Substitutions in a minibinder against a cyanobacterial phycobilisome protein

A phenylalanine in a loop was the most distinctive residue of this site on a phycobilisome protein from Cyanophyceae. Beside it ran a helical surface of leucines, alanines and tyrosines, edged with charged residues. The starting design, a 91-residue minibinder, met this surface mainly through its third and fourth helices.

Target sequence: MLATLHNAAVQADGRFLNDEELRNLQTYVQSYKARLATYQLLSQRGEALVMASLRQLALTHRQEVQTHSAKCKRDMSYALQEIAKAVLTGDPEVFRQSFSLWMENITRAVHKGNSAARAYTCLKAEIQKELPAECAALIVPFIDDLITSFSG

Starting binder: MAEKSIIDLLVKILESVFTDDSFEEAFDRVEEESDDDHDTQRFILQVVVSLLNFMPKLVLSGHGNISDETVDKILKVVRSLVDIFRKIKRA

This is the structural model for those sequences.
């Protein structure tokens, strides 16, 4: 949203924003407190959510978690911080660009895309369980994108 | 030049919010300085984007002391600017 609005401001020479752009701006402003709360929750509790997710994964995939736990914790915590920024700005395209570069590095290093998909599935469940529904709804689409990318 | 003027105005708006000074006076000055509807639209949009990008910095770098009430005041300013933006479009 914010990058889209900035581009519209640069390109607004000779035109006004259209009705869709105005509705999107109003919707974003109305949702801003939920986005800010989500940003703060992920900044404060992100590492704990990741650790809880890995504990749940270890109930069914103990060796997988034990082999890679420190790296998974670091990577998943980083992903949540990038998601927090994308939720706050409302710019999913910026996340996808950063995610593409980040995914290339991780895929090369991990060799186990299905293991990552399982870990993020546990993280999604933990977020839906522990966070307010309106915050989880803002986060889940980004996690679903990650799960899809790792499952390919 | 224009970027410096926007920053100076943002600082004055934020000072007004934090010191309980009248926001309306700072805002009226912005409208008086914009003679063209396209320039007014561009300026208001840049202020809105700047305020919204600055909000996380205020919340996290302000030692966690920024109250929910202060966030609400800043969002009220943003909503007021958006409403003027809509009026310019319809005029």
């Amino acid at each position: 949203m914010l990058a889209t609005l900035h581009n519209a401001a640069v390109q607004a020479d000779g035109r006004f924003l259209n009705d869709e752009e105005l509705r999107n701006l109003q919707t974003y402003v109305q949702s801003y407190k939920a986005r800010l709360a989500t940003y703060q929750l992920l900044s404060q509790r992100g590492e704990a959510l990741v650790m809880a997710s890995l504990r749940q994964l270890a109930l069914t995939h103990r060796q997988e978690v034990q082999t890679h736990s420190a790296k998974c914790k670091r990577d998943m915590s980083y992903a949540l911080q990038e998601i927090a920024k994308a939720v706050l700005t409302g710019d999913p395209e910026v996340f996808r660009q950063s995610f593409s570069l980040w995914m290339e590095n991780i895929t090369r290093a991990v060799h186990k895309g299905n293991s990552a998909a399982r870990a993020y599935t546990c993280l999604k469940a933990e977020i839906q369980k522990e966070l307010p529904a309106e915050c989880a709804a803002l986060i889940v689409p980004f996690i679903d994108d990650l799960i899809t990318s790792f499952s390919g | 030049m224009a970027e410096k003027s926007i920053i100076d105005l943002l600082v004055k708006i934020l000072e007004s919010v934090f010191t309980d000074d009248s926001f309306e006076e700072a805002f009226d000055r912005v409208e008086e300085e914009s003679d063209d509807d396209h320039d007014t639209q561009r300026f208001i949009l840049q202020v809105v984007v700047s305020l919204l990008n600055f909000m996380p910095k205020l919340v996290l770098s302000g030692h966690g002391n920024i109250s929910d009430e202060t966030v609400d005041k800043i969002l009220k300013v943003v909503r007021s600017l958006v409403d003027i933006f809509r009026k310019i479009k319809r005029a």

All structures and binding outcomes here were computed, and none was measured. Each mutant was built on and compared with the best design so far, called the incumbent. Substituted positions always belong to the binder.

Mutant 1. R86H replaced a helix 4 arginine that only grazed target Q26. The mutant was predicted to bind about as well as the starting design, which remained the incumbent. Histidine touched target L22 and hydrogen-bonded to Q26, without evident benefit.

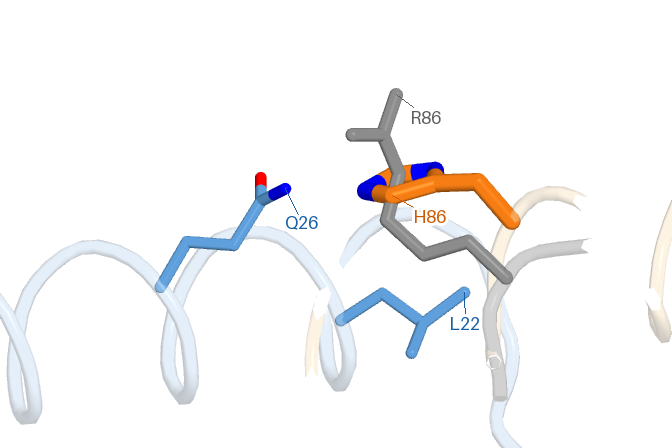
R86H beside target L22 and Q26, with the old side chain gray, the new one orange and target residues blue. In every panel, a dashed line is a polar contact in that particular model; the description keeps to bonds found in a majority of the models.

Mutant 2. L45F and P56N changed two helix 3 residues: the leucine lay against target A8 and A9, the proline against L88. The pair was predicted to bind far more tightly and was carried forward. F45 spread across target L5, A9, L17, L22 and L25, while N56 kept the L88 contact and hydrogen-bonded to Y28 and Y32. Filling a hydrophobic pocket, pairing with the tyrosines and removing a helical proline could all have helped; neither substitution was tested alone.

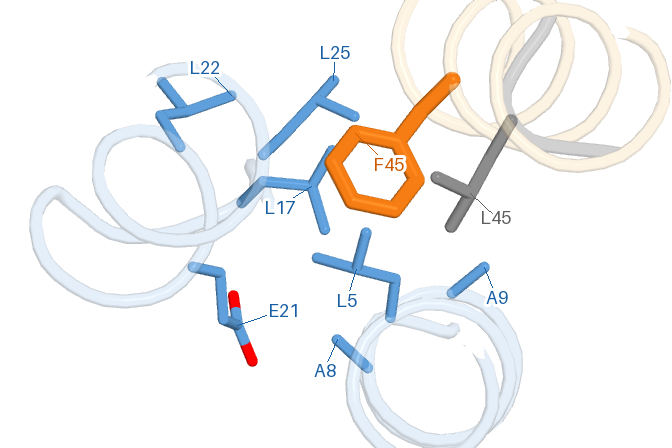
L45F among target L5, A8, A9, L17, L22 and L25.

Mutant 3. Q41M and R42Y altered helix 3 opposite the target loop. Q41 had hydrogen-bonded to the backbone of target L17, and R42 had touched A9 and A12 and formed a salt bridge with D13. The mutant was predicted to bind worse. Methionine met target F16 and tyrosine met D13 and G14, but both polar links disappeared, a plausible cost that could not be assigned to either change.

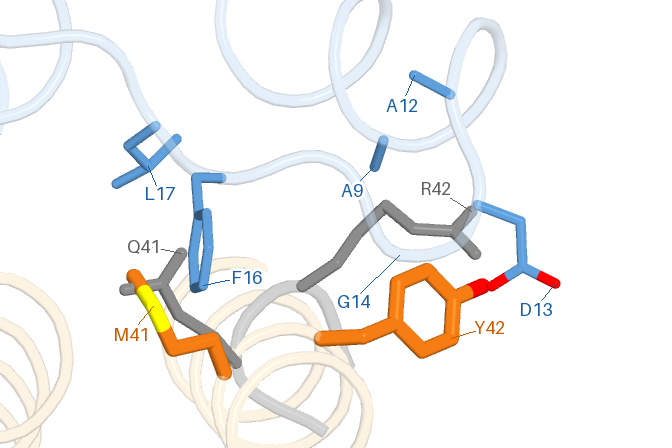
Q41M and R42Y near target A12, D13, G14, F16 and L17.

Mutant 4. D72Q removed the charge from a helix 4 aspartate paired with target K33. This substitution was computed to be unfavorable. Glutamine only brushed the lysine, and binder L75 also lost contact with it, suggesting that the salt bridge had helped secure this part of the helix.

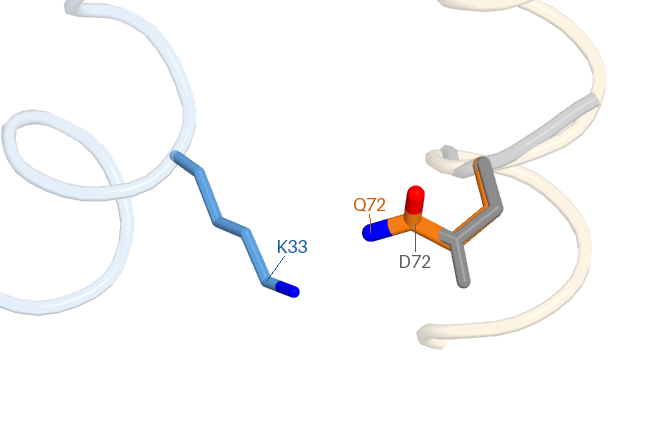
D72Q opposite target K33.

Mutant 5. S34W and Q46E replaced a helix 2 serine at the fringe of target F16 and a helix 3 glutamine resting on A9. Weaker binding was predicted. Tryptophan found no stable partner, glutamate stayed on A9, and binder F45 lost target L22. An unused bulky ring or a new charge beside a nonpolar patch might have been responsible.

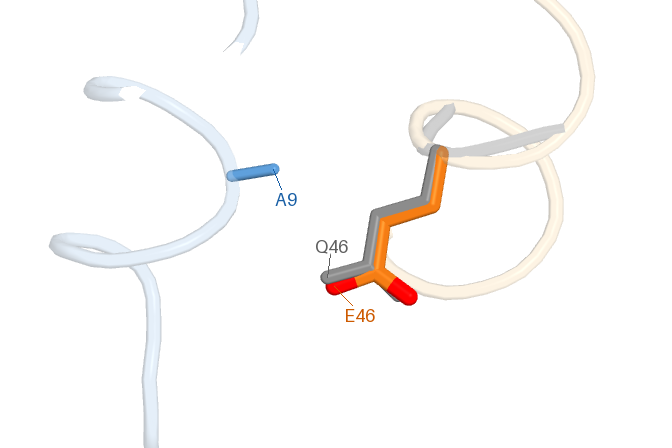
Q46E beside target A9.

Mutant 6. R42H exchanged the arginine that touched target A9 and A12 and paired with D13. Predicted binding was essentially unchanged, and the incumbent stayed. Histidine gave up the salt bridge but hydrogen-bonded to the backbone of target A9 and R15. Those bonds may have compensated; the charge pair, at least, appeared replaceable.

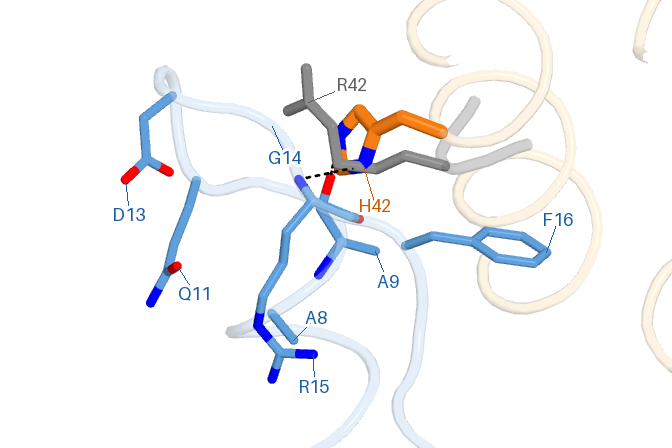
R42H near target A9, D13, G14 and R15.

Mutant 7. F45E and L75I changed the ring seated among the target's leucines and a helix 4 leucine lying against target Y32 and K33. The mutant was predicted to bind much more weakly. E45 touched F16 and L17 and hydrogen-bonded to the L17 backbone, abandoning the rest of the pocket, while I75 kept only Y32. Trading a hydrophobic ring for a carboxylate was the likelier cause, although L75I may have contributed.

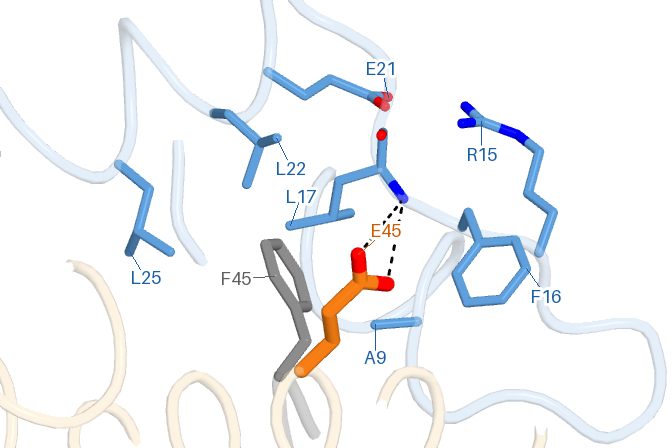
F45E among target A9, F16, L17, L22 and L25.

Mutant 8. N56Q lengthened the amide that hydrogen-bonded to target Y28 and Y32 and touched L88. It was predicted to bind worse than the incumbent. Glutamine lay against target L2 and T89 instead and bonded to neither tyrosine. With the same functional group on both side chains, the extra methylene probably spoiled the geometry.

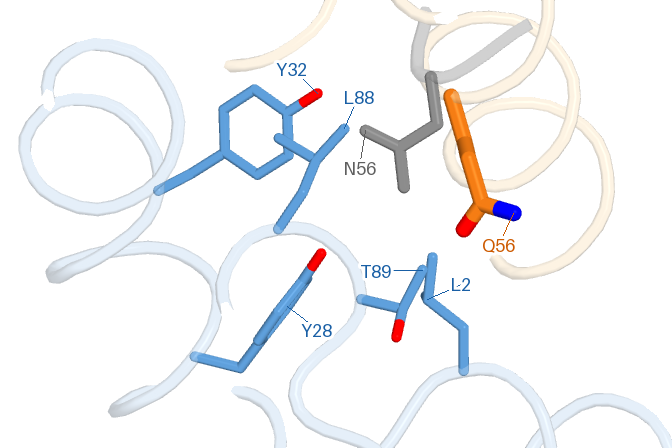
N56Q amid target L2, Y28, Y32, L88 and T89.

Mutant 9. V78M enlarged a helix 4 residue in contact with target V29. The change was computed to be neutral and was not kept. Methionine met the same valine, so its extra length apparently found nothing more to cover.

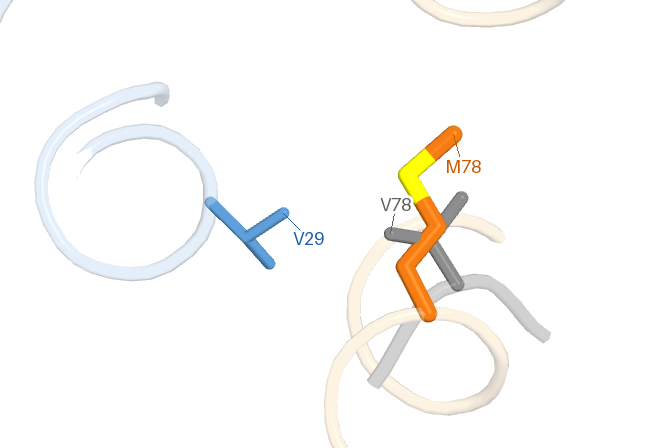
V78M against target V29.

Mutant 10. L60T shortened a helix 3 leucine that reached target Y39, K85 and L88. The mutant was predicted to bind about equally well, leaving the incumbent in place. Threonine retained only Y39, which suggested that the other contacts contributed little.

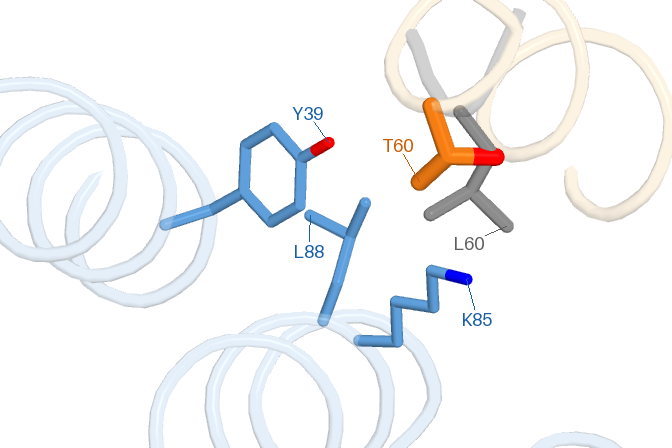
L60T near target Y39, K85 and L88.

Mutant 11. V49Y enlarged a helix 3 valine touching target L5, and L75V shortened the leucine on Y32 and K33. Together they were computed to be strongly unfavorable. The binder adopted a different pose, with Y49 against target L25 and Y28 and V75 lacking a consistent partner. Crowding at 49, lost reach at 75 or both could have displaced it.

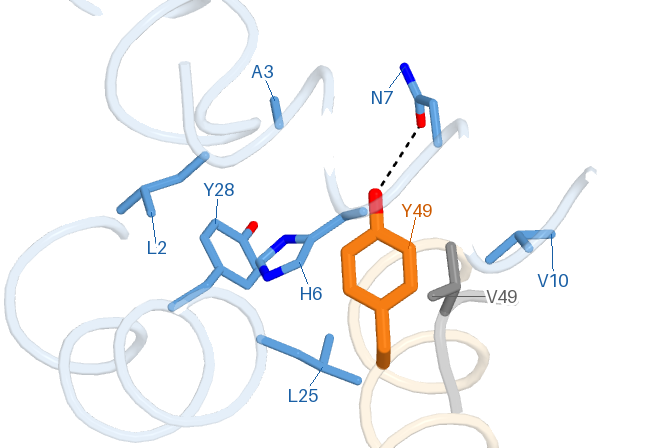
V49Y with target L2, H6, L25 and Y28.

Mutant 12. L52F put a ring in place of the helix 3 leucine touching target L2 and Y28. No clear change in binding was predicted, and leucine was retained. Phenylalanine added target V29 and Y32, while binder N56 lay less closely against Y32. The position seemed to accept hydrophobic bulk without rewarding it.

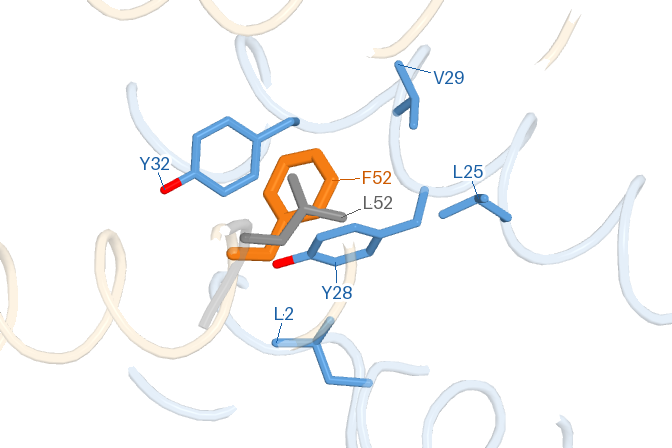
L52F among target L2, Y28, V29 and Y32.

Mutant 13. R86I replaced the arginine, now loosely associated with target L22, R23 and Q26. The mutant was predicted to bind much like the incumbent and was set aside. Isoleucine settled against L22 and Q26, while binder H38 lost its contacts with the target loop. As with histidine, closer contact here was evidently not enough.

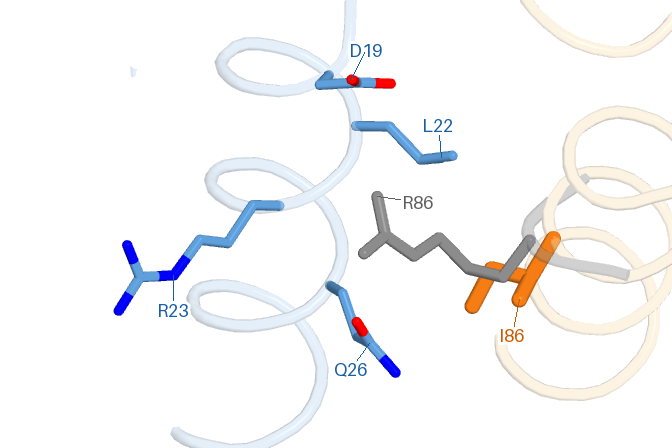
R86I near target L22, R23 and Q26.

Mutant 14. L52Q made the residue on target L2 and Y28 polar. Far weaker binding was predicted. Glutamine touched Y28 and V29 but left L2, and binder N56 lost its hydrogen bond to target Y32. Since phenylalanine had been tolerated, the likely problem was an amide in nonpolar surroundings, compounded by disturbance of its neighbor.

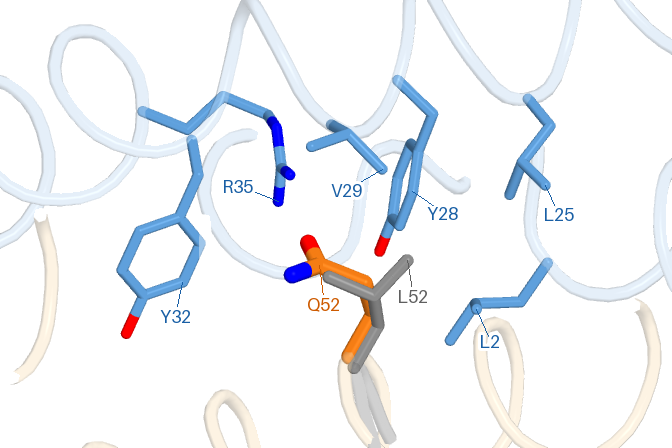
L52Q among target L2, Y28, V29 and Y32.

Mutant 15. R86F placed a benzene ring where arginine skimmed target L22, R23 and Q26. It was predicted to bind better and became the incumbent. F86 lay against L22 and Q26, with the rest of the interface unchanged. Histidine and isoleucine had reached the same residues without a gain, so the contacts alone did not explain this; a broad nonpolar face may simply have covered them better.

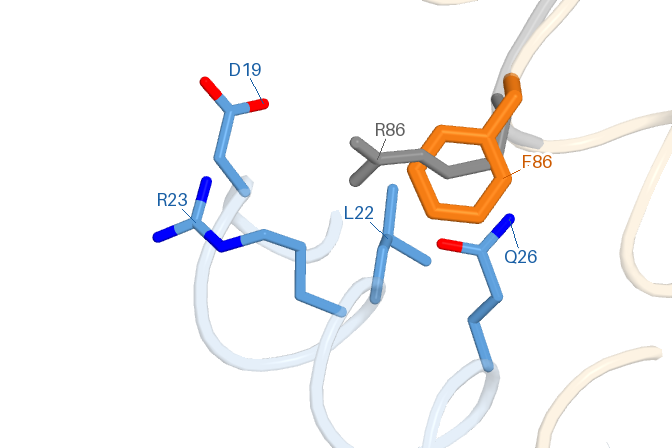
R86F near target L22, R23 and Q26.

Mutant 16. H38I and I88L replaced a helix 3 histidine spanning target G14, R15 and F16 and a helix 4 isoleucine with no lasting target contact. The combination was computed to be unfavorable. I38 held only F16, and binder L88 remained unengaged. Reduced coverage of the loop was a possible cause, but H38 had also lost contacts in mutants 6 and 13 without a net penalty.

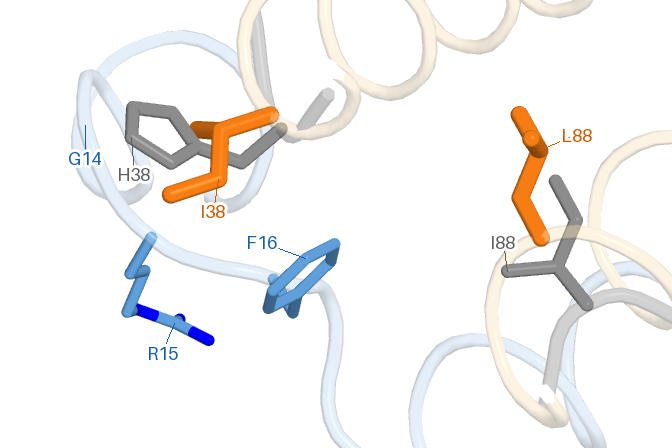
H38I and I88L, shown with target G14, R15 and F16.

Mutant 17. N53D charged a helix 3 asparagine that lightly touched target L2. Predicted binding held roughly steady, so the substitution was dropped. Aspartate made firmer contact with L2 but gained no charged partner, consistent with a tolerant position at the interface edge.

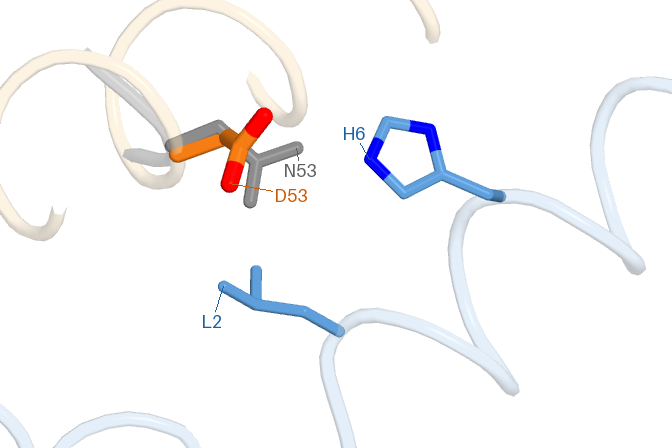
N53D near target L2 and H6.

Mutant 18. D37P and K89A changed a loop aspartate grazing target F16 and a helix 4 lysine that paired with D19 and touched L22. The mutant was predicted to bind far worse. Proline rested on F16, while alanine lost the salt bridge and scarcely reached L22. That loss offered a ready explanation, although proline could also have strained the binder's loop.

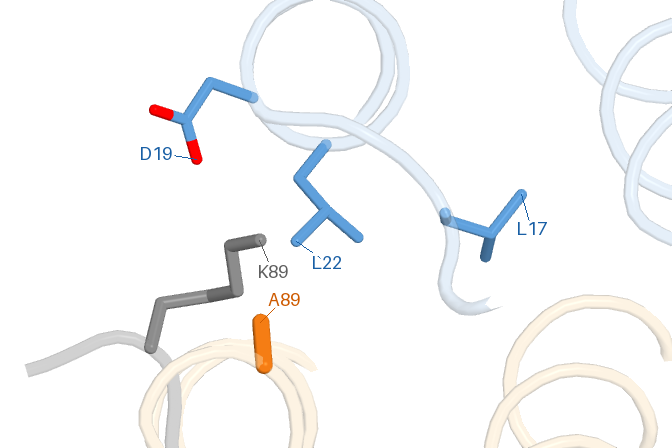
K89A near target L17, D19 and L22.

The best design overall was mutant 15, carrying L45F, P56N and R86F. It was predicted to bind far better than the starting design, and its interface was modelled with confidence.

Final binder: MAEKSIIDLLVKILESVFTDDSFEEAFDRVEEESDDDHDTQRFIFQVVVSLLNFMNKLVLSGHGNISDETVDKILKVVRSLVDIFFKIKRA

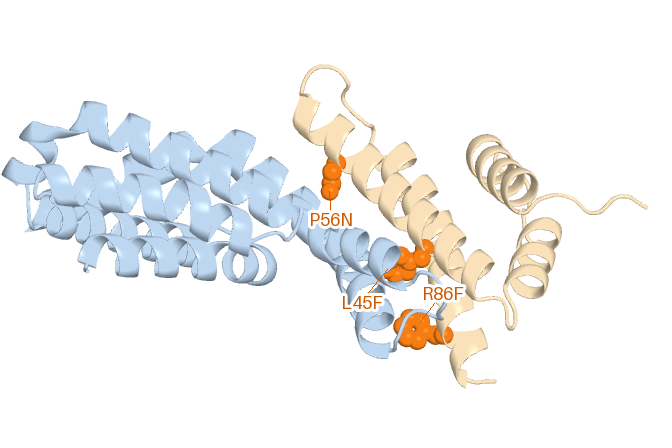
The final complex, with the target pale blue, the binder pale orange and side chains that differ from the start as orange spheres.

The predictions favored a hydrophobic center supported by well-placed polar groups. On binder helix 3, that meant phenylalanine at 45 in the pocket around target L5, L17, L22 and L25, leucine or phenylalanine at 52 against L2 and Y28, and the short amide of N56 between Y28 and Y32. On helix 4, they favored phenylalanine at 86 over target L22 and Q26, and aspartate at 72 opposite K33.

Evidence from paired substitutions, and therefore less certain, supported keeping binder V49 small, L75 against target Y32 and K33, K89 opposite D19, and H38 and Q41 along the target loop. Positions 42, 53, 60 and 78 each tolerated an alternative without predicted gain. The changes to avoid were a polar group at 52, a longer amide at 56 and loss of the charge at 72, and probably also an acid at 45, a large ring at 49 or a truncated side chain at 89.